Side Chains at the Interface of a Diphthine Synthase Minibinder

We start with a 71-residue minibinder that lays its first strand alongside a strand of its target, diphthine synthase.

Target sequence: MNKGSLVFIGLGLYDEKDITLKGFEEVKKADKVFAEFYTAKLFGTTLKDIETLIGKKITVLSREKTEKGEVVLDSAEKHYTVFLTAGDPMTATTHVDLRIRAIKRGINTQVVHGCSIVTAVPGLLGLQSYKFGRTTTLVFPDKNYFPTSPYEVIKENKKMGLHTLVLLDVQADKNRYMTANEGMKFLLEMEEKNGGNVLSRDTLVVPGRLHFMEVEALIALAHLPAQLGEKLQKI

Starting binder: SHPRALALIDFDSEDWGTLFVYVSGRGKIVFFVLEFDDDKDEVKVSYDDDGYVEEKYYPRGNYTFDFDDDN

The two are predicted to dock like this:
Amino acid sequence: MNKGSLVFIGLGLYDEKDITLKGFEEVKKADKVFAEFYTAKLFGTTLKDIETLIGKKITVLSREKTEKGEVVLDSAEKHYTVFLTAGDPMTATTHVDLRIRAIKRGINTQVVHGCSIVTAVPGLLGLQSYKFGRTTTLVFPDKNYFPTSPYEVIKENKKMGLHTLVLLDVQADKNRYMTANEGMKFLLEMEEKNGGNVLSRDTLVVPGRLHFMEVEALIALAHLPAQLGEKLQKI
Amino acid sequence: SHPRALALIDFDSEDWGTLFVYVSGRGKIVFFVLEFDDDKDEVKVSYDDDGYVEEKYYPRGNYTFDFDDDN
């Protein structure tokens, strides 16, 4: 008889109401509930409101404890253990490693998805998901770690006529959340340093007629103001 | 995972530059249209603030953006 299990549950995008009914049902069964909020934050709620909704106390884990995994895995060997993640637990996280290690220990595992910004953005904008290329994460500059330039991902996508979804860094343990202002600034600075013109008007790759349908979708579905729509359409 | 994102929208135009679209977890959408002027070495940013378009100009390389993008 297996004594424990590990259930990864996504909390969705904004507030405590974004947990799925399935996620809610599973967390009610839990003996132990862990969460991490260093990959994302639910801006419309608090830890206390989430605890009140689910009727369980939540142990919030640091990046270090989550990545080491022993707290979660040791619990999951003995208990019905839940691991909560804002958004979706398997999207733009390293939690697949924890899931693999649980399986190798013989722990029964389950994933309950939550809504991710990766799927929500194309839907909200009325754009096809297939028109988005590789997703990239823009991180705050760090003196020791800068593995792949988001600018290079944007460059590759634009060569193929594709949009780029840029995830904005979250350092919740430091209460730092990258704003749109910072994100745009960092991307433009990367272009200045690289000497390219991918973001500037000197970039001349022209994808063709599908861009007009995308402007119409932005106007009709995403409420793009007519003044800005006219700029994009040269009316 | 991440509660907010920028979408860079690829458009067929030589003349307007870049479209950034900020999207929050609540579904707030903010459009930024960037137009680059090589002669003046500056960027013009047209910004949607609740249906009112504002325009600001920045020297290239000095991007101290302060647009209101609250969640």

Binder R4, L6 and L8 form backbone hydrogen bonds with target L168, V166 and T164, while later strands and loops rest largely against hydrophobic side chains on the target's helices. All structures and binding effects here are computed, so experiments might tell a different story. Each trial makes substitutions in the best binder so far, called the template.

What happens with Y22W + I29P + F65Y? Predicted affinity decreases sharply, and no reliable pose emerges. In the template, binder Y22 meets target L168 and A180, binder I29 meets target L125 and A222, and binder F65 lies along the target helix around M184. Proline may disrupt the third strand, but its effect is not isolated.

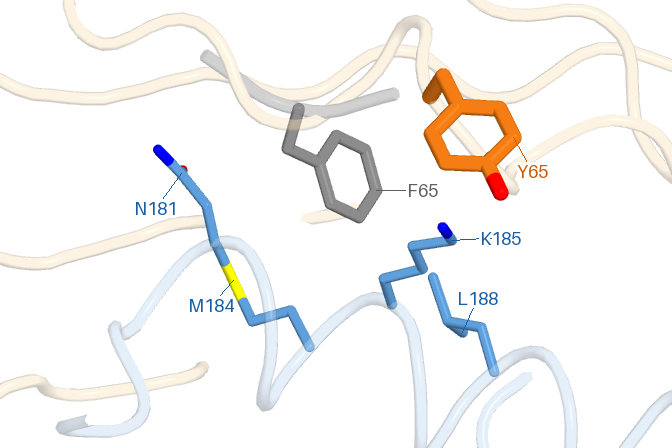
F65Y overlaid on the template's pose near target N181, M184, K185 and L188, with the old side chain gray, the new one orange and target residues blue. Throughout, dashed lines are the polar contacts of just the one model drawn; the text counts only contacts that most of the models share.

How about three loop substitutions, D10V + Y63F + D66Q? This variant scores far below the template and cannot be placed with confidence. Valine cannot keep binder D10's salt bridge to target K158, and phenylalanine lacks the hydroxyl that likely bonds binder Y63 to target E192. Either loss could matter.

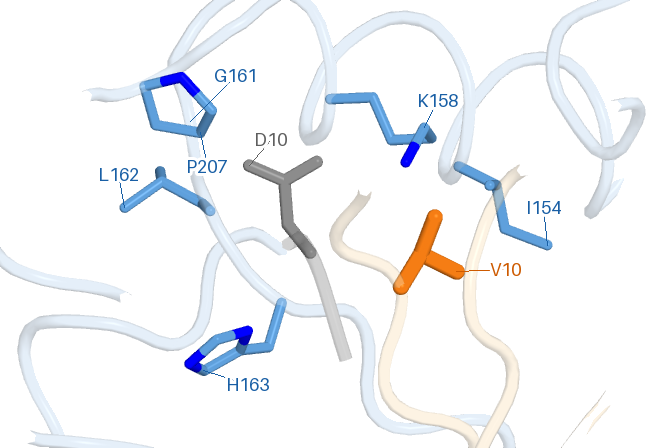
D10V overlaid on the template's pose near target K158, G161 and H163.

Where does L8H + D15Y + D69I lead? Predicted binding is much weaker, with the pose uncertain. Polar histidine may suit target I154 and V166 poorly compared with leucine, though binder D15 by target K234 and binder D69 by target A180 change too.

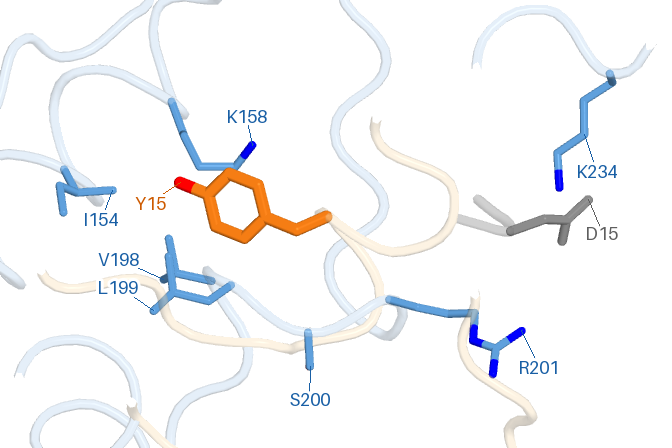
D15Y overlaid on the template's pose, with target K158, R201 and K234.

What does A5L do in the first strand? The score is essentially unchanged, and the template stays. Alanine touches only target L165, whereas leucine also reaches I117, V121 and L167. Neighboring binder residues R4 and L6 lose contacts, perhaps offsetting the extra packing.

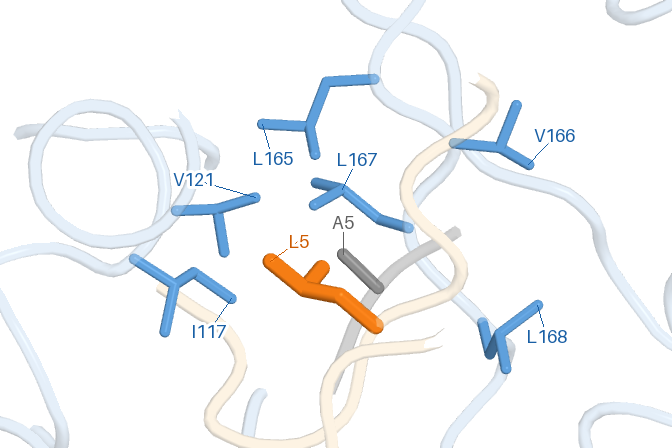
A5L among target I117, V121, L165 and L167.

How does L8F + F31Y + F32I fare? It is a poorer predicted binder, with no dependable pose. Phenylalanine might crowd the site at target I154 and V166. The other substitutions alter rings that rest on target L218, A222, L224 and M184, so the cause remains open.

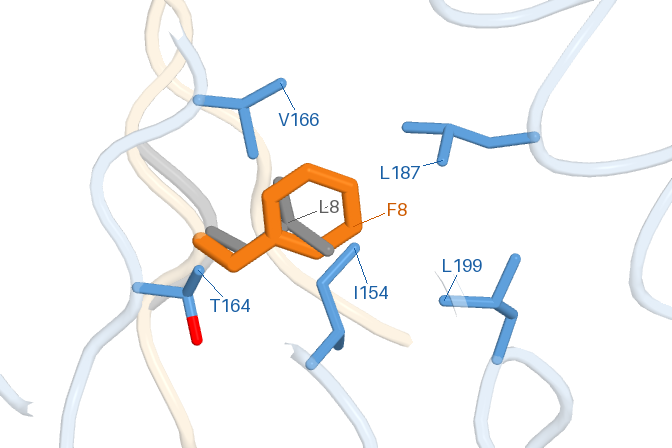
L8F near target I154, T164 and V166.

What about A5F + L8N + G17Q? Predicted affinity decreases steeply, and the binder's placement is unresolved. Every replacement of binder L8 has now accompanied a decline, suggesting that leucine suits its hydrophobic site. Added bulk at binder positions 5 and 17 could also contribute.

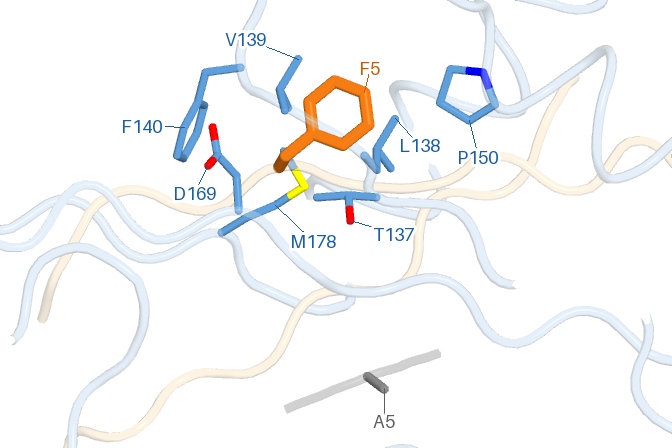
A5F overlaid on the template's pose, with target T137, F140, D169 and M178.

What follows from D48Y in the fourth strand? Predicted affinity increases, and this becomes the template. Aspartate contacts target P225 alone, while tyrosine spans P225 and L228. An aromatic ring plausibly suits these nonpolar side chains better than a negative charge does.

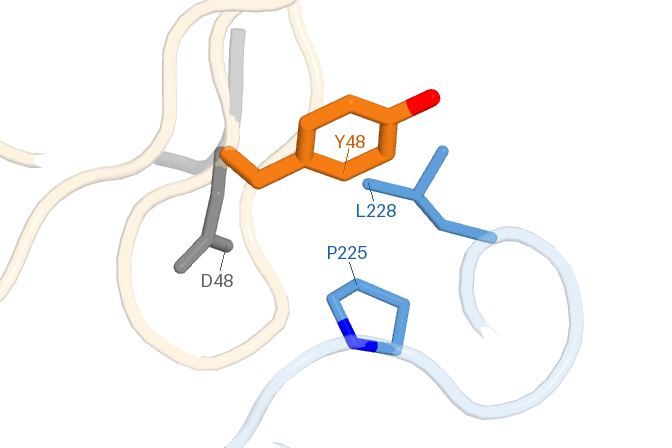
D48Y beside target P225 and L228.

Does D66S make a difference? It scores level with the template and is not kept. Both aspartate and serine only graze target N181 from this loop, consistent with a minor role.

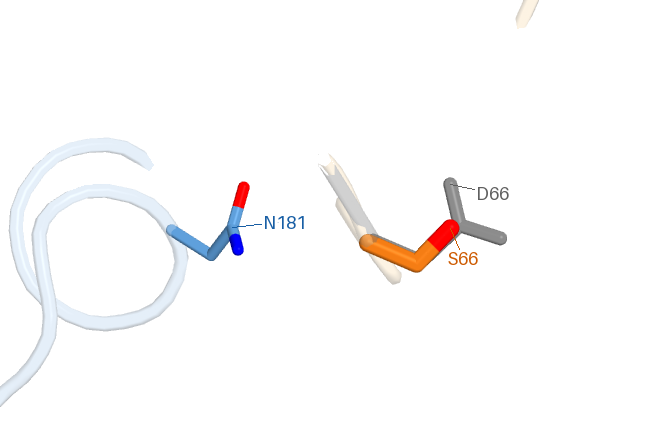
D66S near target N181.

And G61R, in the same loop? Predicted binding holds steady, so glycine stays. The arginine rests against target E192 and bonds to it through its own backbone, where glycine hardly makes contact. Extra contacts need not bring a predicted gain.

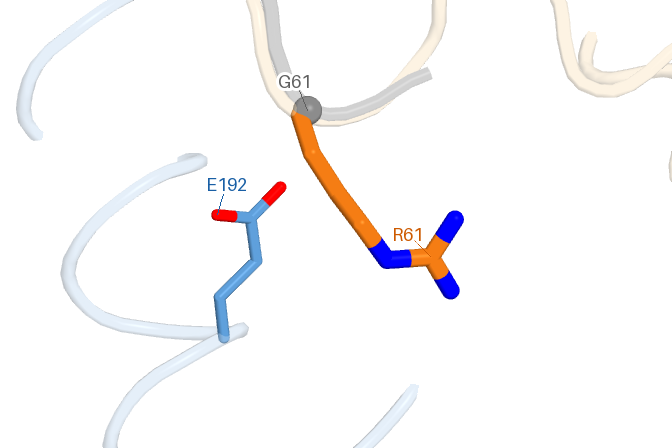
G61R beside target E192.

What comes of adding a methyl group with G25A? The score hardly moves, and the template stands. Either loop residue just brushes target L13 and Y14, so the methyl seems to find little to pack against.

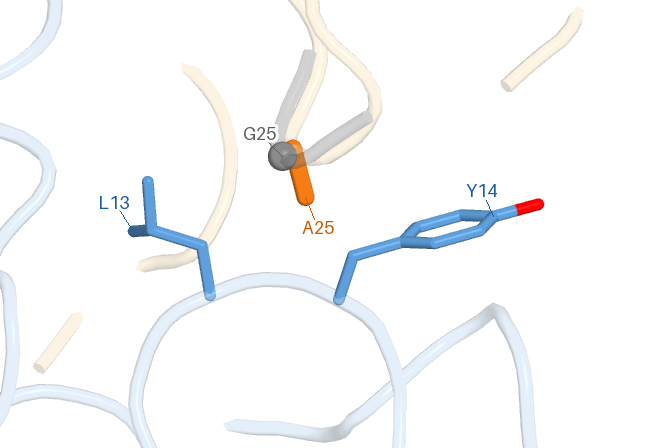
G25A near target L13 and Y14.

What if W16G removes a whole side chain? Predicted affinity is about the same, and tryptophan is retained. Packing against target L228 and L232 disappears, leaving glycine faintly touching target R201 and D202. The contacts do not explain why this loop tolerates the loss.

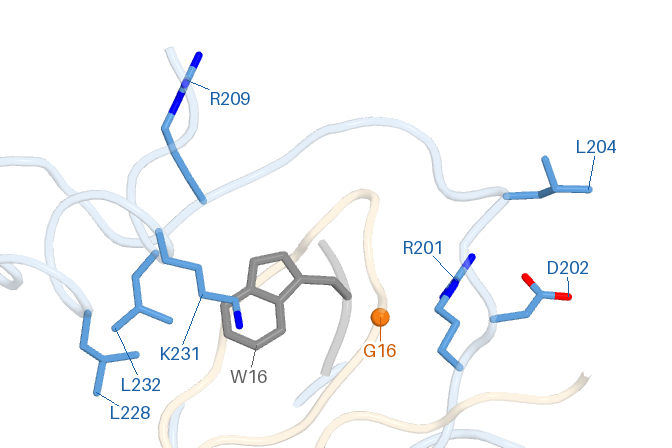
W16G with target R201, D202, L228 and L232.

How does V23A + F36L + Y63I compare? It is far inferior by the score and has no trustworthy pose. Binder V23 ordinarily meets target V121, while both aromatic residues press on target L188. Shrinking all three may strip away packing, and isoleucine cannot supply tyrosine's hydrogen bond to target E192.

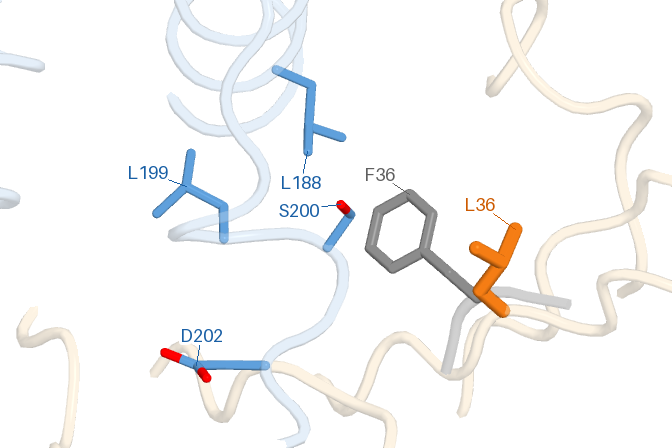
F36L near target L188, L199 and S200.

What would you expect from P3N, just before the first strand? Predicted binding is stronger, and the substitution joins the template. Proline rests on target A40 and F43. Asparagine keeps the A40 contact and hydrogen bonds to the backbone of target L13 and K41, while binder S1 and H2 gain bonds to target T39. This polar network probably anchors the binder's N-terminus.

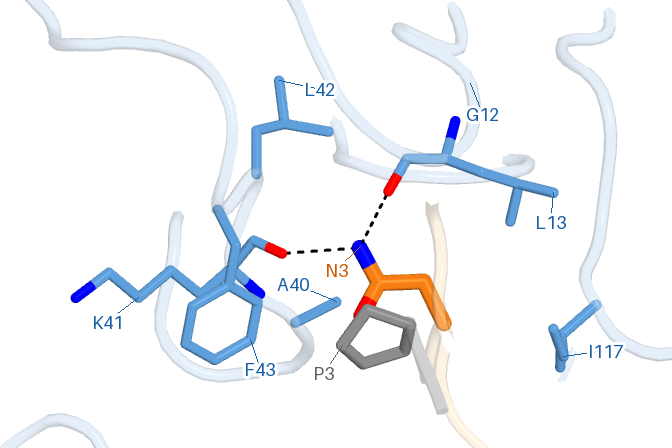
P3N among target L13, A40, K41 and F43.

How much does G17S matter? It makes a much poorer predicted binder, whose pose is unsettled. The glycine scarcely reaches target T203, so lost contacts offer little explanation. The loop may need glycine's small size or backbone freedom, which would also fit the earlier variant containing G17Q.

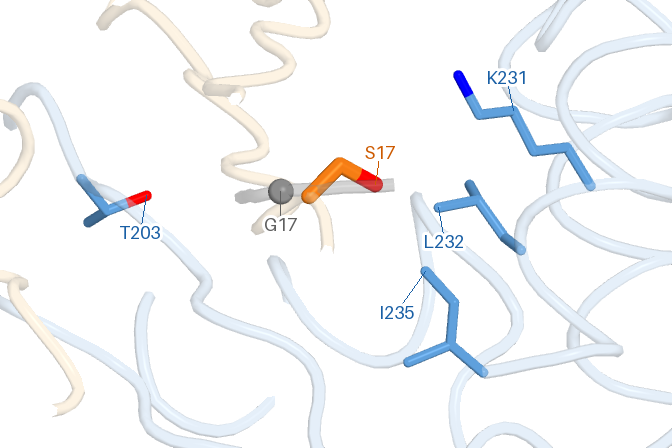
G17S with target T203, K231, L232 and I235.

What does R4Y bring to the first strand? Predicted affinity is roughly unchanged, and arginine remains. Tyrosine preserves the packing on target F43 and the hydrogen bond to target M178's backbone, while exchanging target Y177 for L168. A positive charge here appears dispensable.

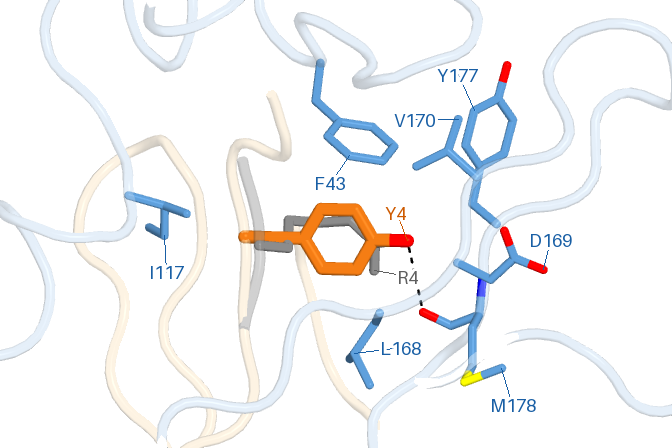
R4Y near target F43, L168, Y177 and M178.

Where does I9N + L34W + F65W land? It scores well below the template. Binder position 9 shifts from target H163 to L210, binder W34 gains packing on target M184, L188 and L199, and binder W65 keeps phenylalanine's partners. Binder L6, L8 and D10 lose some contacts, so the larger rings or the new asparagine may disturb the seating of the first strand.

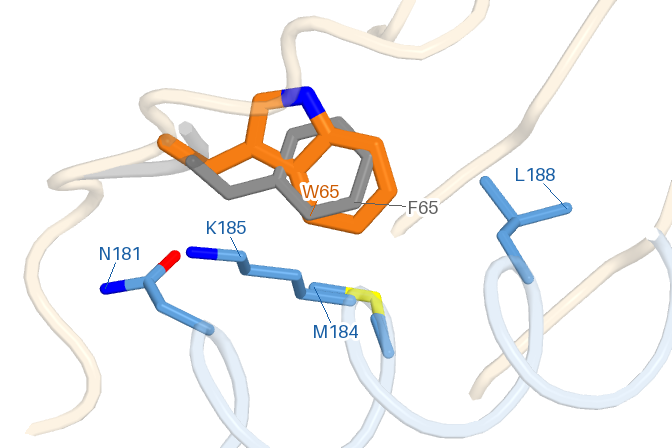
F65W against target N181, M184, K185 and L188.

And Y22I + R26L + L34V? Predicted binding is far weaker. Binder position 22 keeps target A180 but loses L168, binder L26 still meets target Y14, and binder V34 rests on target L188. Binder H2 and N3 also lose contacts. Removing the tyrosine ring is one plausible cause, though it is not tested alone.

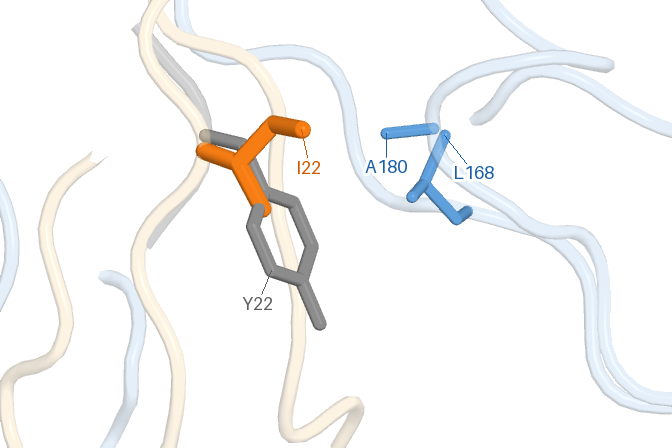
Y22I with target L168 and A180.

What results from F32Y + V33Y + N71D? Predicted affinity increases, and all three are carried forward. In the third strand, binder Y32 keeps target A180 and M184, while binder Y33 extends valine's contact with target L228 to L232. The binder's terminal residue lets go of target F43. Broader hydrophobic coverage may help, but no single substitution can take the credit.

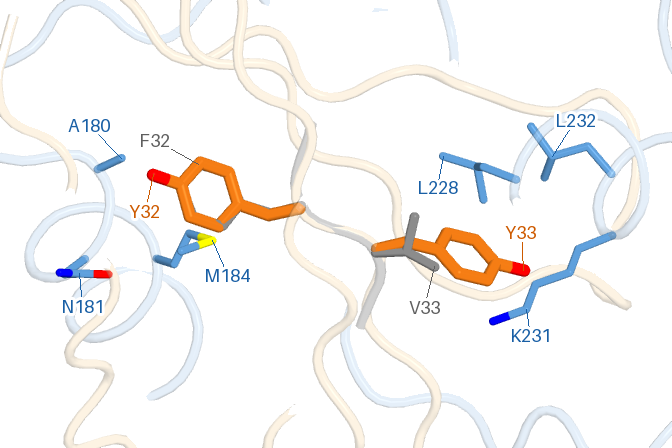
F32Y and V33Y near target A180, M184, L228 and L232.

The best design overall carries P3N + F32Y + V33Y + D48Y + N71D. It scores far above the start and has a confidently predicted interface.

Final binder: SHNRALALIDFDSEDWGTLFVYVSGRGKIVFYYLEFDDDKDEVKVSYYDDGYVEEKYYPRGNYTFDFDDDD

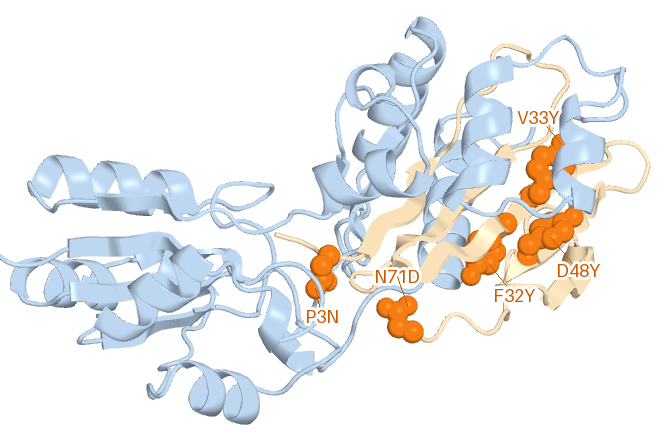
The final complex, with the target pale blue, the binder pale orange and side chains that differ from the start as orange spheres.

So what does this target want? The predictions favor a binder strand paired with target T164 through L168, with leucines at binder positions 6 and 8 and an aspartate at 10 facing target K158. Single substitutions support asparagine at binder position 3 to bond with the target backbone, and tyrosine at 48 to cover target P225 and L228. With less direct evidence, they favor aromatics at binder positions 22, 32, 36, 63 and 65 along the target's A180 to E192 helix, and tyrosine at binder position 33 against target L228 and L232.

Binder positions 4, 5, 16, 25, 61 and 66 each tolerate a substitution without a predicted gain. The predictions argue against replacing binder G17 and, judging only from combined substitutions, against replacing binder L8, D10, Y22, Y63 or F65, or putting proline in the third strand.